The target is bacterial tartronate semialdehyde reductase.

Target sequence: MTIKVGFIGLGIMGKPMSKNLLKAGYSLVVSDRNPEAIADVIAAGAETATTPKAIAEQCDVIITMLPNSPHVKEVALGENGIIEGAKPGTVVIDMSSIAPLASREISEALKAKGIDMLDAPVSGGEPKAIDGTPVGDGRRR

Starting nanobody, numbered sequentially along the chain: QVQLVESGGGLVQAGGSLRLSCAASGFTLRDAIVYWYRQAPGKEREWVAAIYVDDGRTEYADSVKGRFTISRDNAKNTVYLQMNSLKPEDTAVYYCYVAENRSYWGQGTQVTVSA

Co-folded model of the target and the binder:
């Protein structure tokens, strides 16, 4: 039994965070706008998919690490976004630094589809954030 | 069954050209992003080029811009990498990597550029 974790955003912070998850033994499906960033993480053992929707269709936990509020909103709620592919019970962990009102707006829209959104607990890093979710320790449904 | 087959590799002198093919069977490339990667001995796999098969948008690594061209033929369910002005540092195994809902690696084709 293997959980798949989506990781969207492989910038300066997201790329090393995604590699840490691979070292911790998680299966990852990653996405970024920069093909070189994807290549580096694939070389470390990840897979990729073309859209946040496609990632959400195959992952129970999805981490976002993106530069700003408009990027997180587009990935979560936009065309081919997480909201179009995720099943009820999916957890989104946003580790981005976005405006609190934007985070609330996105969280409310996701919740309407049964998708929970959490602020990341940065003190333990990404593996601990995953372990702290209803889905992060395996299939509990 | 899903299959990706690269072909077109070989030995070529510096300054020469090769065209690589990545042919898919068992699924259509229509909505995929197709990447070419390469891996030289003892080095990490690196990205070379990408094409969004649906509309034909392309992107290239800086090391190959102006020399390599990625293209598609939807009727043949195939993506090509035209490699011109080849250099010894282009020597590597070239892989196609196809991403849609799932992702698939090809088995690779060897390109060797002699000085």
């Amino acid at each position: 039994m293997t959980i798949k974790v989506g990781f969207i955003g492989l910038g300066i912070m997201g790329k090393p965070m995604s590699k840490n998850l691979l070292k911790a033994g998680y299966s990852l499906v990653v996405s970024d706008r920069n093909p070189e960033a994807i290549a580096d993480v694939i070389a470390a053992g990840a897979e990729t998919a073309t859209t946040p929707k496609a990632i959400a269709e195959q992952c129970d936990v999805i981490i976002t690490m993106l530069p700003n509020s408009p990027h997180v909103k587009e990935v979560a709620l936009g065309e081919n976004g997480i909201i179009e592919g995720a099943k009820p019970g999916t957890v989104v962990i946003d580790m981005s630094s976005i405006a609190p009102l934007a985070s609330r707006e996105i969280s409310e829209a996701l919740k309407a589809k049964g998708i929970d959104m959490l602020d990341a607990p940065v003190s333990g890093g990404e593996p601990k954030a995953i372990d702290g979710t209803p889905v992060g320790d395996g299939r509990r449904r | 069954q899903v299959q990706l087959v690269e072909s077109g590799g070989g030995l070529v002198q510096a300054g020469g050209s090769l065209r690589l093919s990545c042919a898919a069977s068992g699924f259509t490339l229509r909505d995929a992003i197709v990447y070419w990667y390469r891996q030289a001995p003892g080095k990490e796999r690196e990205w070379v080029a990408a094409i969004y098969v649906d509309d034909g948008r392309t992107e290239y690594a800086d090391s190959v811009k102006g020399r390599f061209t990625i293209s598609r033929d939807n009727a043949k369910n195939t993506v090509y990498l035209q490699m011109n002005s080849l250099k010894p540092e282009d020597t590597a195994v070239y892989y196609c990597y196809v991403a849609e809902n799932r992702s698939y690696w090809g088995q690779g084709t060897q390109v060797t550029v002699s000085a």

Every structure and outcome here comes from a computer prediction, and none from a binding experiment.

Q: The binder's Tyr97, in CDR3, rests against the target's Ile42 and Thr48 and hydrogen-bonds to the Thr48 backbone. What does Y97S do?

A: It scores below the starting design. The variant cannot be placed reliably on the target, so no new contacts can be read. Serine keeps a hydroxyl but loses the ring, and is probably too short to cover Ile42 or reach that backbone.

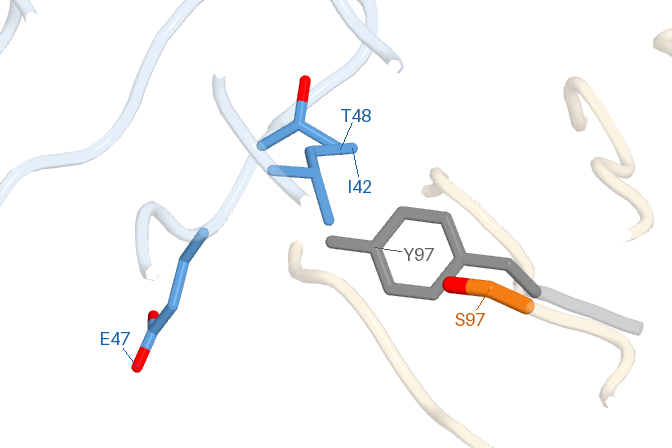
Y97S beside the target's Ile42, Glu47 and Thr48, with the old side chain gray, the new one orange and target residues blue. Dashes in these pictures mark polar contacts in a single prediction; the discussion ignores those that don't recur across predictions.

Q: In CDR1, the binder's Ala32 only grazes the target's Thr50. How does A32T fare?

A: It ranks lower than the start, and its position on the target is uncertain. So faint a contact does not explain the loss, though a branched side chain might disturb the shape of the loop.

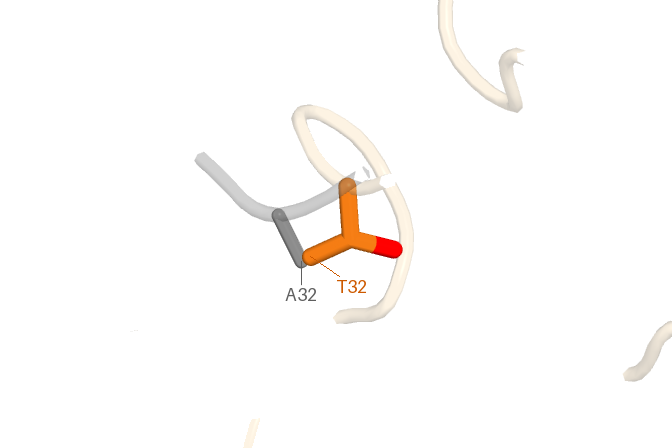
A32T, with no target residue near enough to be drawn.

Q: Next door, the binder's Ile33 leans on the target's Thr50. What follows from I33V?

A: The calculation disfavors it and settles on no dependable binding arrangement. Valine is isoleucine minus a methyl group, so this position may need some length to meet Thr50.

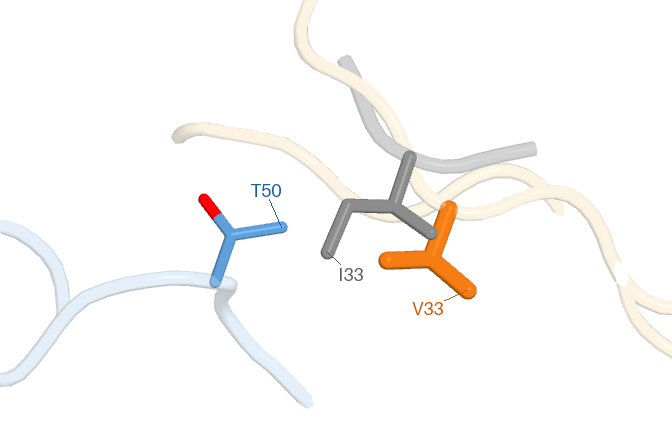
I33V next to the target's Thr50.

Q: The binder's Ala99, in CDR3, sits against the target's Thr48. What is the effect of A99G?

A: The edit is predicted to destabilize the complex, and the docking becomes unreliable. Glycine removes the methyl group that meets Thr48 and makes the backbone more flexible. Either could unsettle CDR3.

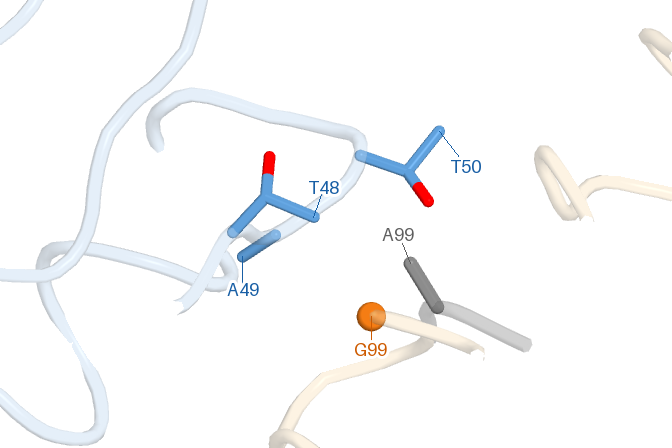
A99G with the target's Thr48, Ala49 and Thr50.

Q: What happens when I33D replaces the binder's Ile33, which lies against the target's Thr50?

A: The variant is inferior to the start by the score, with no trustworthy placement. Aspartate is short, like valine, and it also brings a charge that is probably costly to shield from water here.

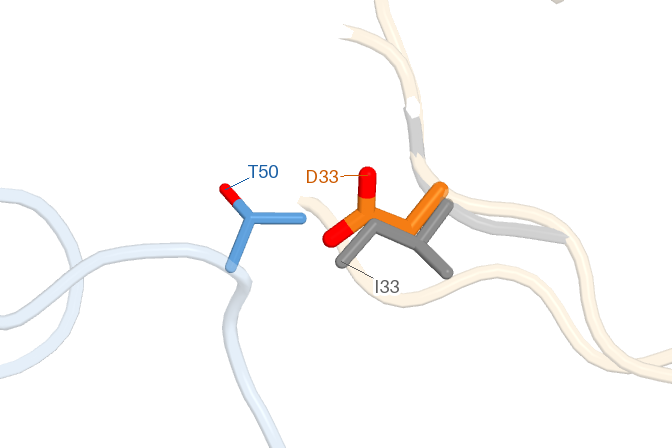
I33D laid onto the earlier design's pose, beside the target's Thr50.

Q: How does Y97R compare, given that the binder's Tyr97 covers the target's Ile42 and Thr48 and bonds to the latter's backbone?

A: It scores below the start, and the model cannot say with confidence where it sits. Arginine is long and can donate hydrogen bonds, but a flexible, charged chain is probably a poor substitute for a rigid ring beside the hydrophobic Ile42.

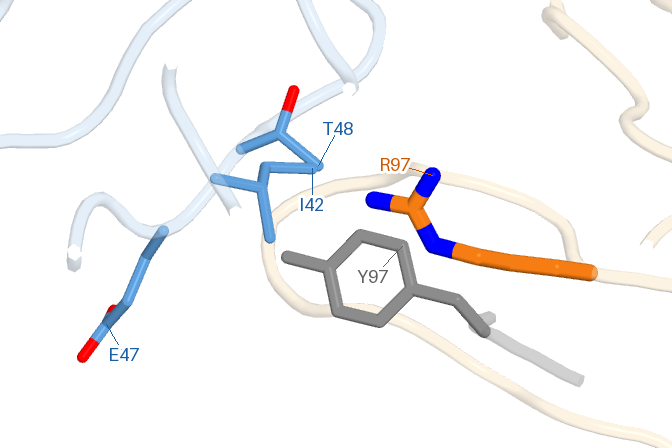
Y97R among the target's Ile42, Glu47 and Thr48.

Q: The binder's Ile33 contacts the target's Thr50, while the binder's Tyr35 brushes the target's Pro35 and Ile38. What comes of I33T/Y35D?

A: The pair ranks lower and yields no reliable complex, so the start remains the running best. Threonine shortens position 33, and aspartate puts a charge near nonpolar target residues. Either could be responsible, and this trial cannot separate them.

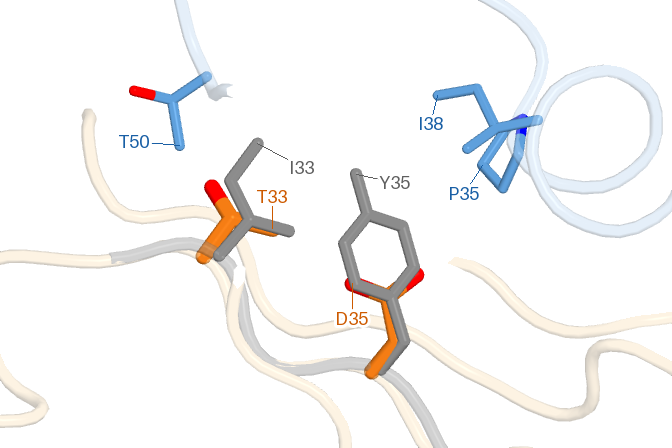
I33T/Y35D laid onto the earlier design's pose, with the target's Pro35, Ile38 and Thr50.

Q: The binder's Tyr52, in CDR2, has no lasting contact with the target. What does Y52I bring?

A: It scores above the start and becomes the running best. Ile52 lightly touches the target's Pro35, the binder's Glu59 loses its contact with that proline, and the backbone of the binder's Glu100 gains a hydrogen bond to the target's Thr50. A compact hydrophobic side chain suits a proline ring, but the touch is so light that the benefit may come from a small shift in how the whole binder sits.

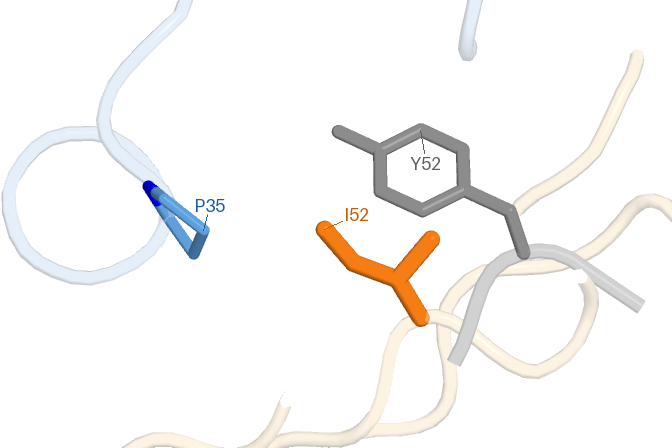
Y52I near the target's Pro35.

Q: In the running best, the binder's Glu59, also in CDR2, makes no consistent target contact. How does E59H turn out?

A: The calculation strongly favors it, and the running best now carries Y52I/E59H. His59 lies against the target's Pro35 and Glu36 and hydrogen-bonds to Glu36. The old glutamate was probably repelled by that acidic residue, whereas histidine can donate a hydrogen bond to it and offer a flat ring to the proline.

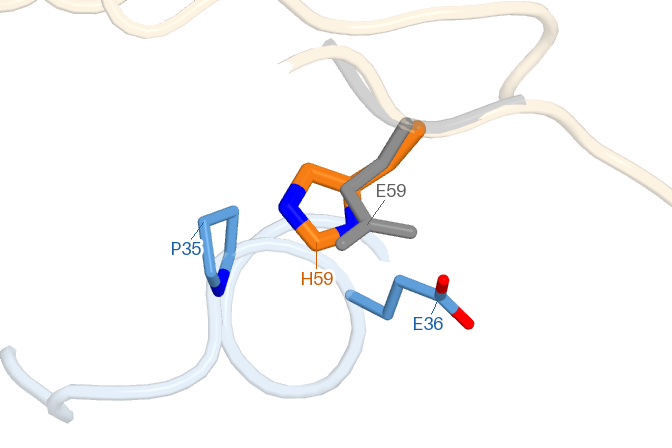
E59H with the target's Pro35 and Glu36.

Q: The binder's Asp31, in CDR1, skims the target's Thr50. Its Asn101, in CDR3, touches the target's Ala54 and bonds through its own backbone to Gln58. What is the result of D31G/N101L?

A: This variant ranks far lower than the running best. Gly31 still skims Thr50 and Leu101 keeps the backbone bond to Gln58, but the Ala54 contact is gone. That seems too little to explain so large a drop. Glycine may loosen CDR1, or leucine may fit poorly at a polar edge, but neither edit is tested alone.

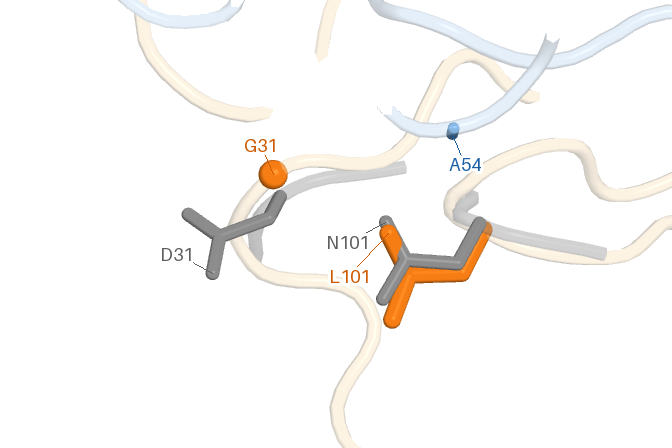
D31G/N101L, with the target's Ala54.

Q: The binder's Glu100, in CDR3, uses its backbone to hydrogen-bond with the target's Thr50. Where does E100T stand?

A: It scores about level with the running best and is not kept. Thr100 preserves the bonding to Thr50, presumably because the main chain does that work. The binder's Ala99 loses contact with the target's Thr48, and its Asn101 with Ala54, at no evident net cost.

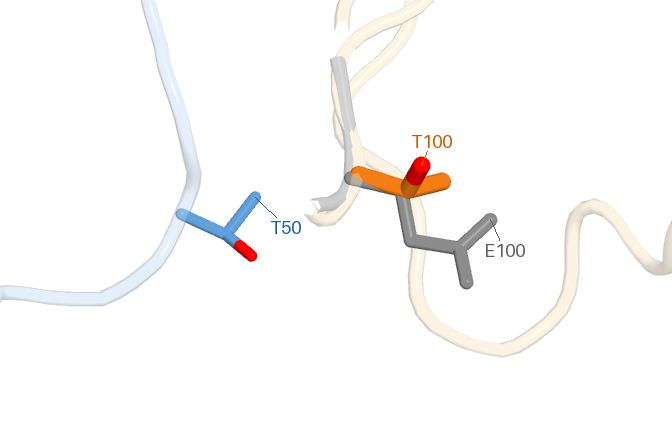
E100T beside the target's Thr50.

Q: The binder's Tyr97 still meets the target's Ile42 and Thr48 and bonds to the Thr48 backbone. What does Y97F change?

A: It is predicted to destabilize the complex. Phe97 keeps the ring contacts but has no hydroxyl for the hydrogen bond. The binder's Ser103 now touches Thr48 and bonds to its backbone, while Ala99 loses its contact there, and the exchange apparently falls short. Taken with the serine and arginine results, this suggests that the site wants both the ring and the hydroxyl at its tip.

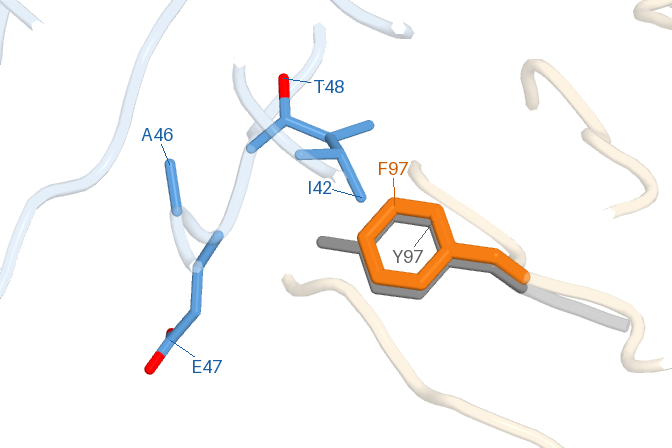
Y97F with the target's Ile42, Ala46, Glu47 and Thr48.

Q: In the running best, the binder's Tyr35 lies across Ile38, Ala39 and Ile42 on a target helix. How does Y35V perform?

A: By the score it is greatly inferior. Val35 makes only a glancing contact with Ala39. The binder's Trp47 gains contact and a hydrogen bond with the target's Asp40, and its Arg102 bonds to Gln58, yet these do not compensate. A large ring seems necessary to cover this hydrophobic face, which also fits the earlier result for the pair containing Y35D.

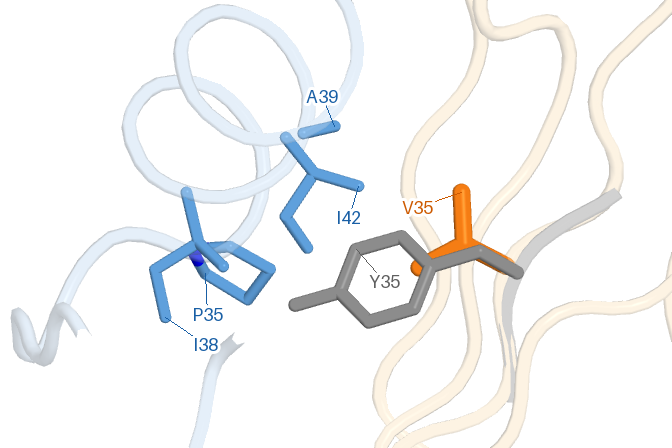
Y35V facing the target's Pro35, Ile38, Ala39 and Ile42.

Q: The backbone of the binder's Glu100 bonds to the target's Thr50, and the binder's Ser103 just reaches the target's Glu47 and Thr48. What about E100W/S103L?

A: The calculation heavily disfavors the pair and finds no convincing placement. Both edits add hydrophobic bulk where CDR3 runs close to a target loop, so crowding could disrupt the backbone pairing. How much each edit contributes is unknown.

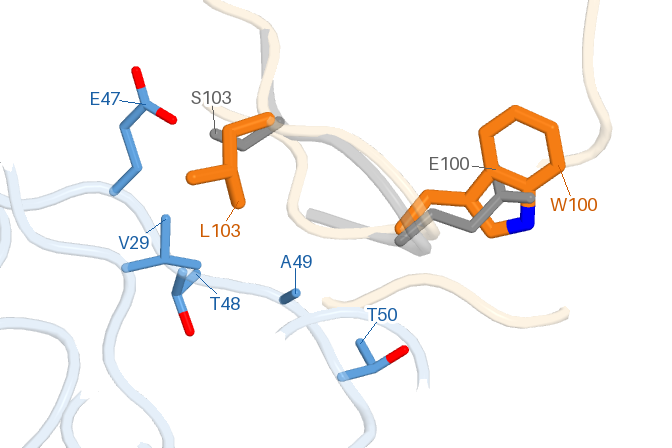
E100W/S103L laid onto the earlier design's pose, with the target's Val29, Glu47, Thr48, Ala49 and Thr50.

Q: The binder's Asn101 touches the target's Ala54 and makes a backbone hydrogen bond to Gln58. What does N101D do?

A: The ranking is essentially unchanged, and the running best stays as it is. Asp101 keeps the same interactions. Aspartate has nearly the shape of asparagine, and the bond comes from the main chain, which probably explains why the added charge matters little.

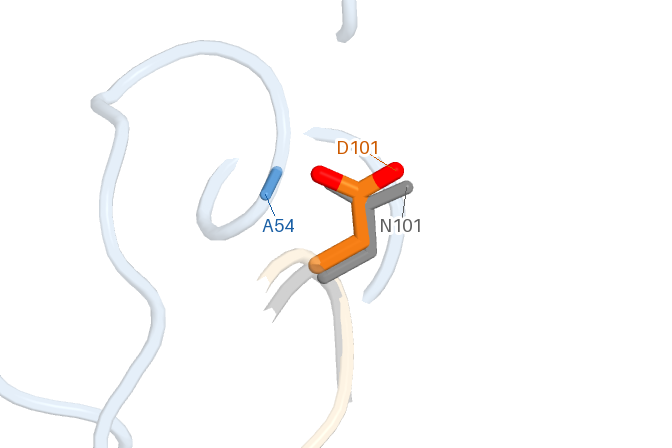
N101D next to the target's Ala54.

Q: The binder's Ile33 rests on the target's Thr50, and its Glu100 bonds to the same residue through the backbone. How does I33Q/E100T compare?

A: The pair is predicted to stabilize the complex and becomes the running best. Gln33 still lies against Thr50, and Thr100 keeps the backbone bonding. The binder's Tyr35 gains contact with the target's Pro35, while its Asn101 leaves Ala54.

E100T alone made little difference, which points to Gln33, either by itself or in concert with Thr100. Glutamine is longer than the valine, aspartate and threonine tried in the starting design, and it is uncharged, so it may supply reach with a polarity that suits Thr50.

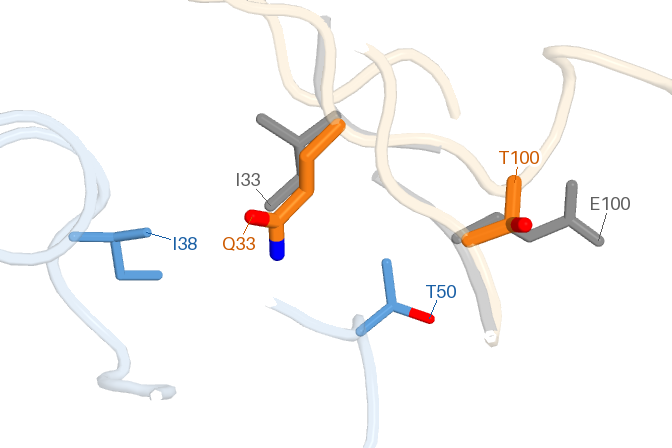
I33Q/E100T with the target's Ile38 and Thr50.

The best design overall carries I33Q/Y52I/E59H/E100T. It ranks far higher than the start, and its interface is predicted with confidence.

Final sequence: QVQLVESGGGLVQAGGSLRLSCAASGFTLRDAQVYWYRQAPGKEREWVAAIIVDDGRTHYADSVKGRFTISRDNAKNTVYLQMNSLKPEDTAVYYCYVATNRSYWGQGTQVTVSA

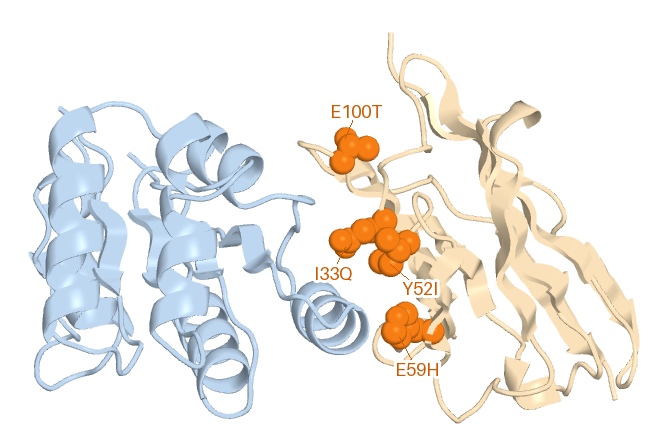
The whole final complex, with the target pale blue, the binder pale orange and the side chains that differ from the start as orange spheres.

On this target, the predictions favor aromatic cover for the helix bearing Ile38, Ala39 and Ile42. The binder's Tyr35 spans that face, and Tyr97 links it to Thr48, apparently needing both ring and hydroxyl. The framework residues Tyr37, Trp47 and Trp105 also contact this helix, though they were never varied. Near the target's Pro35 and Glu36, the calculation prefers a compact hydrophobic isoleucine at binder position 52 and, above all, a hydrogen-bonding histidine at 59.

Along the target's Thr48 to Thr50 loop and at Gln58, the modelled binder relies largely on its CDR3 backbone. Position 100 accepts glutamate or threonine, and 101 accepts asparagine or aspartate. Alanine is preferred at 32 and 99, and glutamine at 33, paired with Thr100, does best against Thr50.

The predictions argue against shrinking Tyr35, replacing Tyr97, using a short side chain at 33 or glycine at 99, and leaving an acid at 59 opposite the target's Glu36. They also disfavor adding hydrophobic bulk at 100 and 103 together, and combining glycine at 31 with leucine at 101.